Our target was the ARL14 effector protein-like protein of Hydra vulgaris: MNKILCTVGILSNDQSHKMVYTKSIGLKDLSSYSEKDRNLLLWRSGLSILNVNVKICLHHEQILLNRFANSQKNCIDPFKKHTTNINGGLREIDIQLAKDMCSIGIKTTPGFKMCPSCRKELVKK

The starting binder was a nanobody: QVQLVESGGGSVQAGGSLRLSCAASGNTLTVFMIGWFRQAPGKEREGVAALMLIARTPYYADSVKGRFTVSLDNAKNTVYLQMNSLKPEDTALYYCAAWVSRDGPPPLDARAYQYWGQGTQVTVSA

The two are predicted to dock like this:
């Protein structure tokens, strides 16, 4: 008996497969996504590309692809300089910017947001 | 627990080439980066190269840039370090390491890495 579970749900201890609202039917293989979408799914979920049998449910697909950036309401404060949450003037971190930030030790995820002050400070790097 | 096994070390004359392999196994579910580090006798361990796996983005120490190349064979869960134009100064015990945290120091800082292999010796004679 093989039971196939959503890999993101297992990793995050998310109960997405147990409740009616999740309806975790129609699991997709990670290989069924475009290269861009596969990379976003892995990056945003924290899953490694070393895994070969990753399955994604529709709930996590929606959260990690379609709704991810819009759900990010605050600056991630990459330089730890904000005393309160900053929600104005936010711009999305794209894939290339996320790579560049990693190179200077700031681990982030495409779709997170930064305020103008943090974006300006990052450019100096 | 992530398990890392290095191979491909050996002896070579200056100007030669070697390819090191780092095979990853065990719980690799959240491995974010694989890094290569080296330590010569009487010296501090230093970062050589790293690969951010998701984006295939390499990072290199200045001393090896242009000579070393890091890459991933995803089918084998193996990261390679191609070392060309080897110099006696490259003689060291080479380690691969895995980074599973999303936060921490820069990619070539050993403090970023949680799992380490046993090392493979590279000896470059003049």
């Amino acid at each position: 008996m093989n039971k196939i579970l959503c890999t993101v749900g297992i990793l995050s201890n998310d109960q997405s497969h147990k409740m009616v609202y999740t309806k975790s039917i129609g699991l997709k293989d990670l290989s069924s996504y475009s290269e861009k979408d596969r990379n976003l799914l892995l990056w945003r979920s924290g899953l490694s590309i070393l895994n070969v049998n990753v399955k994604i449910c529709l709930h996590h697909e929606q959260i990690l692809l379609n709704r991810f950036a819009n759900s990010q309401k605050n600056c991630i404060d990459p330089f730890k300089k904000h005393t309160t949450n900053i929600n104005g003037g936010l711009r999305e971190i794209d894939i290339q910017l996320a790579k560049d930030m990693c190179s200077i030790g700031i681990k982030t995820t495409p779709g997170f947001k930064m305020c103008p002050s943090c974006r300006k400070e990052l450019v100096k790097k | 627990q992530v398990q890392l096994v290095e191979s491909g070390g050996g002896s070579v004359q200056a100007g030669g080439s070697l390819r090191l392999s780092c095979a990853a196994s065990g719980n690799t579910l959240t491995v974010f980066m694989i890094g290569w580090f080296r330590q010569a006798p009487g010296k501090e361990r230093e970062g050589v190269a790293a690969l951010m796996l998701i984006a295939r983005t390499p990072y290199y120490a200045d001393s090896v840039k242009g000579r070393f190349t890091v890459s991933l064979d995803n089918a084998k869960n193996t990261v390679y370090l191609q070392m060309n134009s080897l110099k006696p100064e490259d003689t060291a015990l080479y380690y691969c390491a895995a980074w599973v945290s999303r936060d921490g120091p820069p990619p070539l800082d050993a403090r970023a890495y949680q799992y380490w292999g046993q090392g493979t010796q590279v000896t470059v004679s003049a």

The site combined target helix residues, notably N39, W43, K99 and C102, with two loop stretches, G46 to N51 and G105 to K107. The binder's CDR1 lay along target S48 and L50, CDR2 covered W43 and its neighbours, and CDR3 reached K107. Numbering runs sequentially along each chain, with no antibody scheme. All structures and binding effects here came from computation, not experiment.

## Variant 1

The predicted outcome of T28->I, I54->R and Y59->F together was a large loss of binding. No reliable pose emerged. Binder I54 had rested against target N39, L42, W43 and I49, a mostly nonpolar patch that may suit arginine poorly, though no single mutation could be blamed.

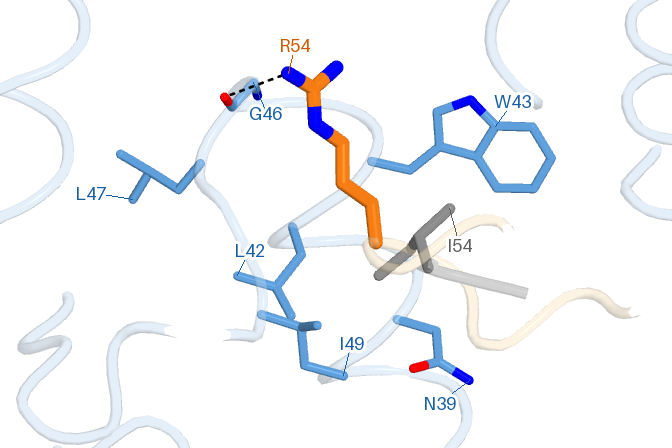
I54->R beside target N39, L42, W43 and I49, with the old side chain gray, the new one orange and target residues blue. Dashes in these pictures mark polar contacts in a single prediction; the discussion ignores those that don't recur across predictions.

## Variant 2

With V31->I, predicted recognition of the target continued essentially unaltered. Both side chains touched target L50, and the hydrogen bond to target S48 used the binder's backbone, so an extra carbon apparently mattered little. Valine stayed.

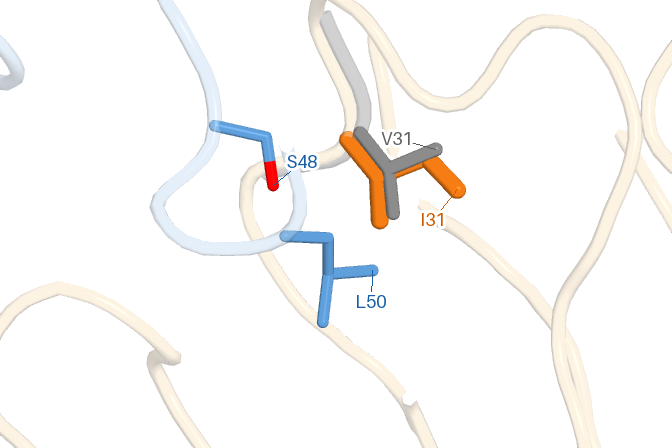
V31->I with target S48 and L50.

## Variant 3

The Y59->V form was modelled to grip the target about as tightly. Tyrosine had touched target C102 and S103, while valine reached only S103. The ring seemed dispensable in this design, but the starting sequence remained the best design so far.

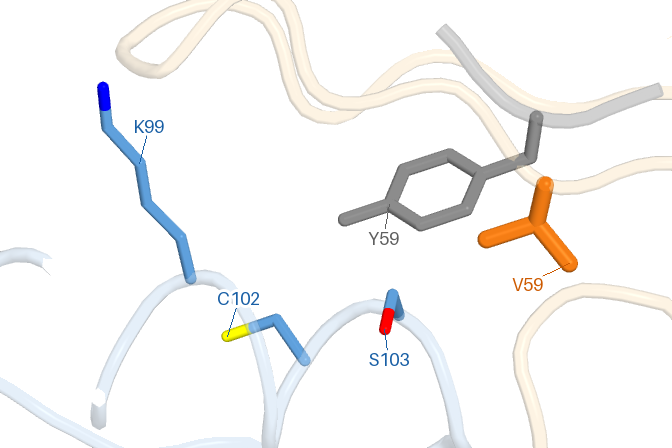
Y59->V with target K99, C102 and S103.

## Variant 4

For L29->F, I54->R and P106->G, the prediction was a steep loss of affinity, with no dependable pose. Binder L29 had nestled against target L11 and L47, whereas P106 only grazed target G105. Arginine at 54 again came under suspicion, without being tested alone.

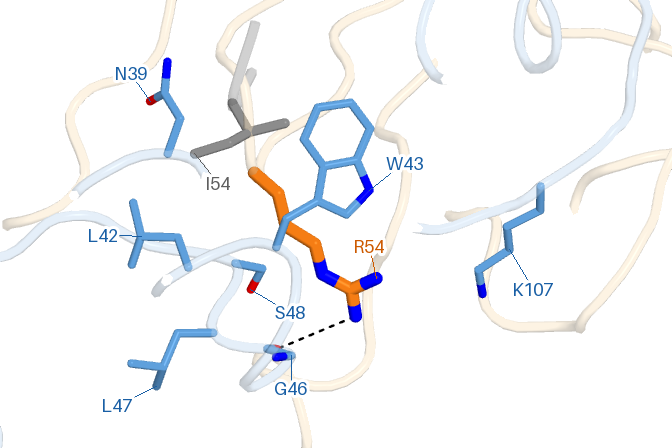
I54->R with target N39, L42, W43 and L47.

## Variant 5

Once A55->P was introduced, the binder was predicted to bind more tightly. Alanine had touched target W43 and K99; proline lay against W43 and C102. Its ring may have offered more nonpolar surface while stiffening CDR2. Despite some lost contacts elsewhere, this became the best design so far.

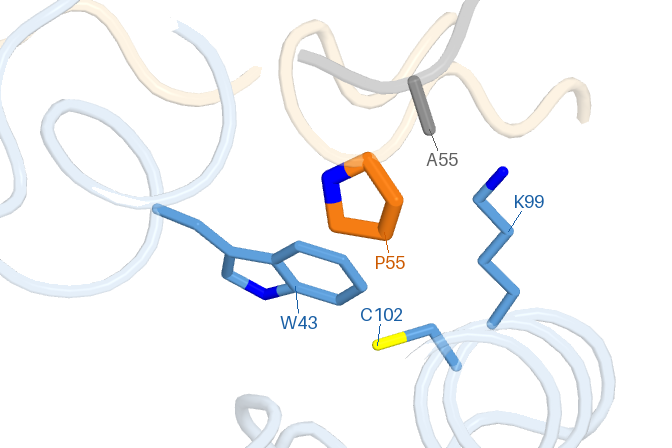
A55->P with target W43, K99 and C102.

## Variant 6

The computed outcome of L29->A was a large loss of binding. The backbone hydrogen bond to target S48 survived, but side-chain contact moved from target L47 to L11. Binder P55 and Y59 also lost touch with target C102. Perhaps alanine offered neither leucine's bulk nor a polar group to compensate.

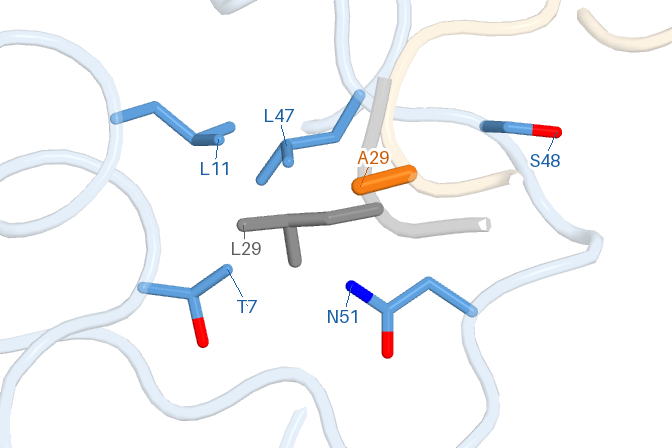
L29->A with target L11, L47, S48 and N51.

## Variant 7

With T28->I alone, predicted recognition deteriorated sharply. Either residue touched target L50, so the local contacts did not explain it. Farther away, binder P55 lost its contact with target C102, and Y59 its hydrogen bond to that residue's backbone.

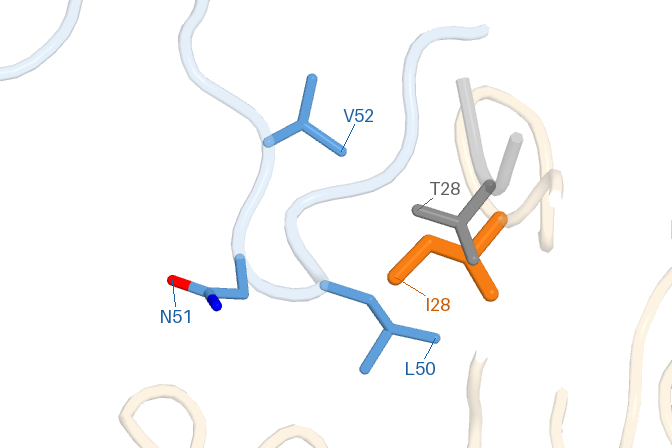
T28->I with target L50, N51 and V52.

## Variant 8

The L53->Y form was expected to grip the target far less tightly. Leucine had fitted against target I49 and L50. Tyrosine traded I49 for S48, the pose shifted, and binder V31 came away from L50. The aromatic ring probably fitted this aliphatic surface badly.

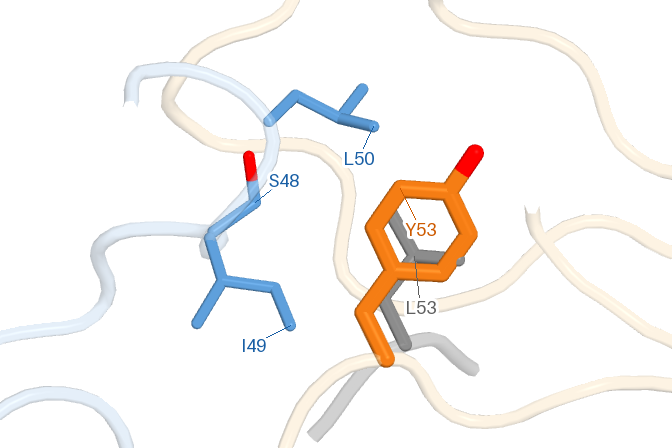
L53->Y with target S48, I49 and L50.

## Variant 9

For T28->F, L29->D and I54->L, predicted affinity fell heavily, and no credible complex formed. The original residues had contacted target L50, L47 and the patch around W43, respectively. Phenylalanine at 28 was a plausible culprit, given the isoleucine result, but the effects could not be separated.

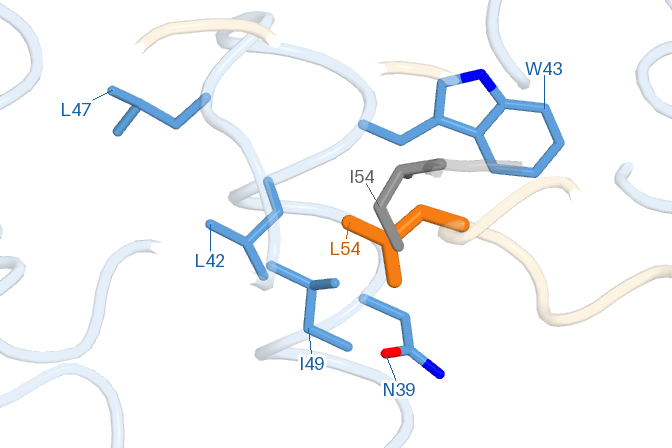
I54->L with target L42, W43 and I49.

## Variant 10

Once L29->D, I54->S and D103->E were made, the binder was modelled to bind more tightly. Binder D29 gave up target L47 but kept the backbone bond to S48 and hydrogen-bonded to N51. Binder S54 exchanged nonpolar packing for a hydrogen bond to target N39, while E103 found no lasting partner.

The binder's F32 and M52 now settled against target W43, perhaps making up for the missing isoleucine. The two C102 contacts lost with L29->A and T28->I vanished here too, so they were apparently not essential. No mutation could take sole credit, and all three were carried into the new best design so far.

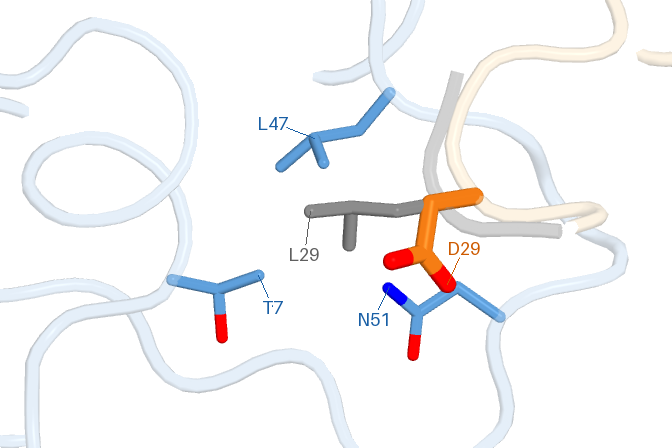
L29->D with target T7, L47 and N51.

## Variant 11

The predicted outcome of P55->F was no real change in binding. Phenylalanine kept proline's contacts with target N39, W43 and K99 and added L40 and I95. However, binder S54 lost its bond to N39 and M52 left target C102, possibly cancelling the gains. Proline stayed.

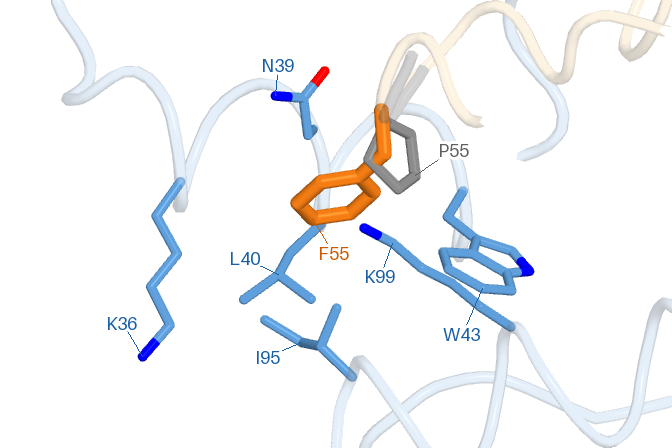
P55->F with target N39, L40, W43, I95 and K99.

## Variant 12

With V31->Y, S54->T and T57->S, computed recognition deteriorated severely, leaving no trustworthy pose. The original residues had engaged target L50, N39 and K99, respectively. Tyrosine was the biggest change and may have crowded the target loop, though either subtler mutation could have contributed.

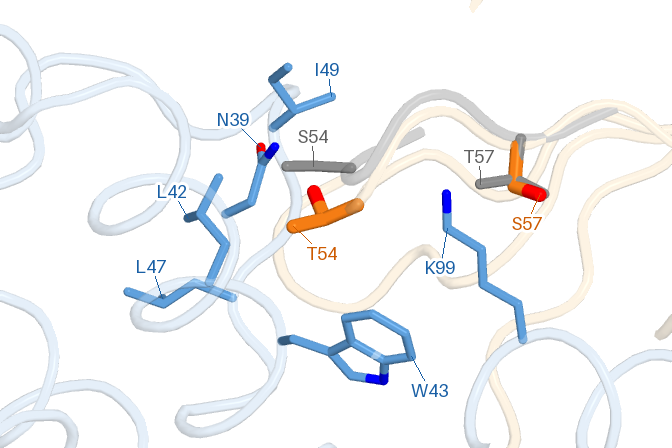
S54->T and T57->S with target N39, W43 and K99.

## Variant 13

The form carrying D29->N, R102->V and G104->Y was predicted to grip the target less tightly. Binder N29 kept both hydrogen bonds, and Y104 spread over target C102 and G105 to K107. But binder V102 lacked arginine's backbone bond to target K107, and F32 left target W43. Those losses may have outweighed the added surface.

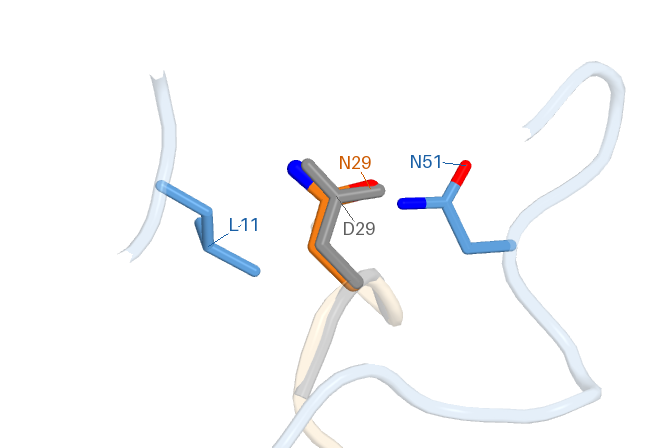
D29->N with target L11 and N51.

## Variant 14

For Y59->D, the prediction was a large loss of affinity. Tyrosine had by now been hydrogen-bonding to the backbone of target K99 and touching S103; aspartate scarcely reached S103. Binder contacts with target W43 and C102 also thinned. Since valine had been tolerated in an earlier design, the charge may have mattered more than the missing ring.

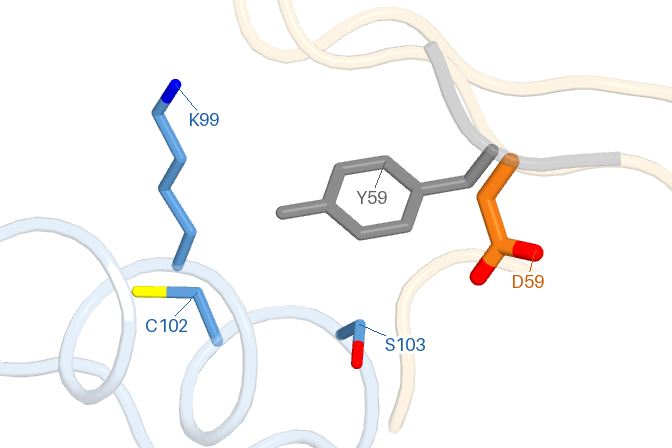
Y59->D with target K99, C102 and S103.

## Variant 15

Once D29->Y, L53->M and R102->E were made, the binder was expected to bind far more loosely, and no pose was convincing. The replaced residues had bonded to target N51, packed against I49 and L50, and bonded to K107, respectively. Which change mattered most remained unclear.

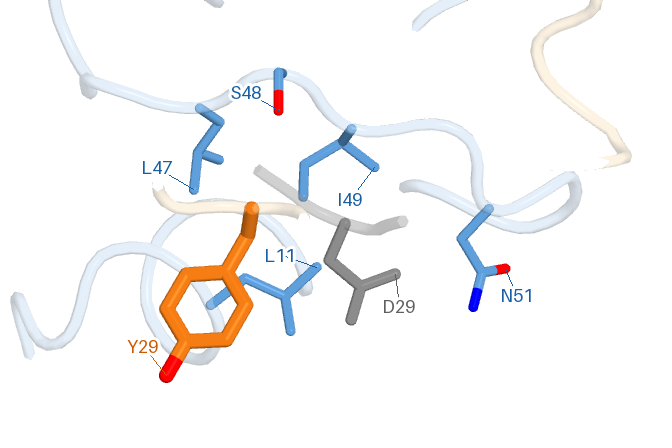
D29->Y with target L11, L47, S48 and N51.

## Variant 16

The modelled outcome of L53->D, P55->I and G104->T was a large loss of binding, again without a reliable pose. Aspartate put a charge where leucine had met target I49 and L50, a likely penalty. Losing proline beside target W43, or flexible glycine in CDR3, may also have hurt.

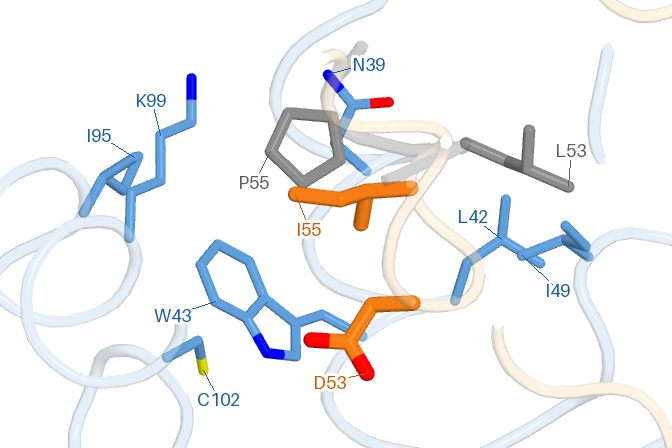
P55->I and L53->D with target W43, I49 and K99.

## What the predictions favored

The best design overall was variant 10, carrying L29->D, I54->S, A55->P and D103->E: QVQLVESGGGSVQAGGSLRLSCAASGNTDTVFMIGWFRQAPGKEREGVAALMLSPRTPYYADSVKGRFTVSLDNAKNTVYLQMNSLKPEDTALYYCAAWVSREGPPPLDARAYQYWGQGTQVTVSA

It was predicted to bind far better than the start, although its modelled interface was only moderately certain.

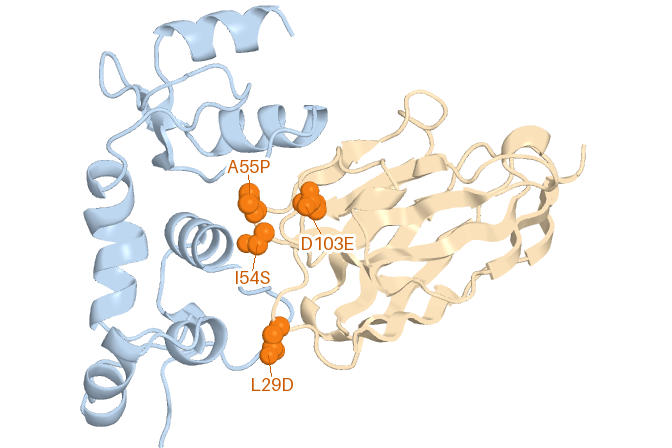
The final complex, with the target pale blue, the binder pale orange and side chains differing from the start as orange spheres.

Along the target's S48 to N51 loop, the favored design made backbone hydrogen bonds from binder positions 29 and 31, supported by framework N74 and N77. The predictions favored threonine at 28, valine or isoleucine at 31, and leucine at 53 against target I49 and L50.

Around target W43, they favored nonpolar cover from binder F32, M52 and a proline or phenylalanine at 55. Aspartate at 29 and serine at 54, bonding to target N51 and N39, were supported only as part of a combination. Binder Y59 and R102 held the edge near target K99 and K107.

The clearest things to avoid were isoleucine at 28, alanine at 29, tyrosine at 53 and aspartate at 59. Arginine at 54 and aromatics at 28, 29 or 31 were suspect, but only ever appeared alongside other mutations.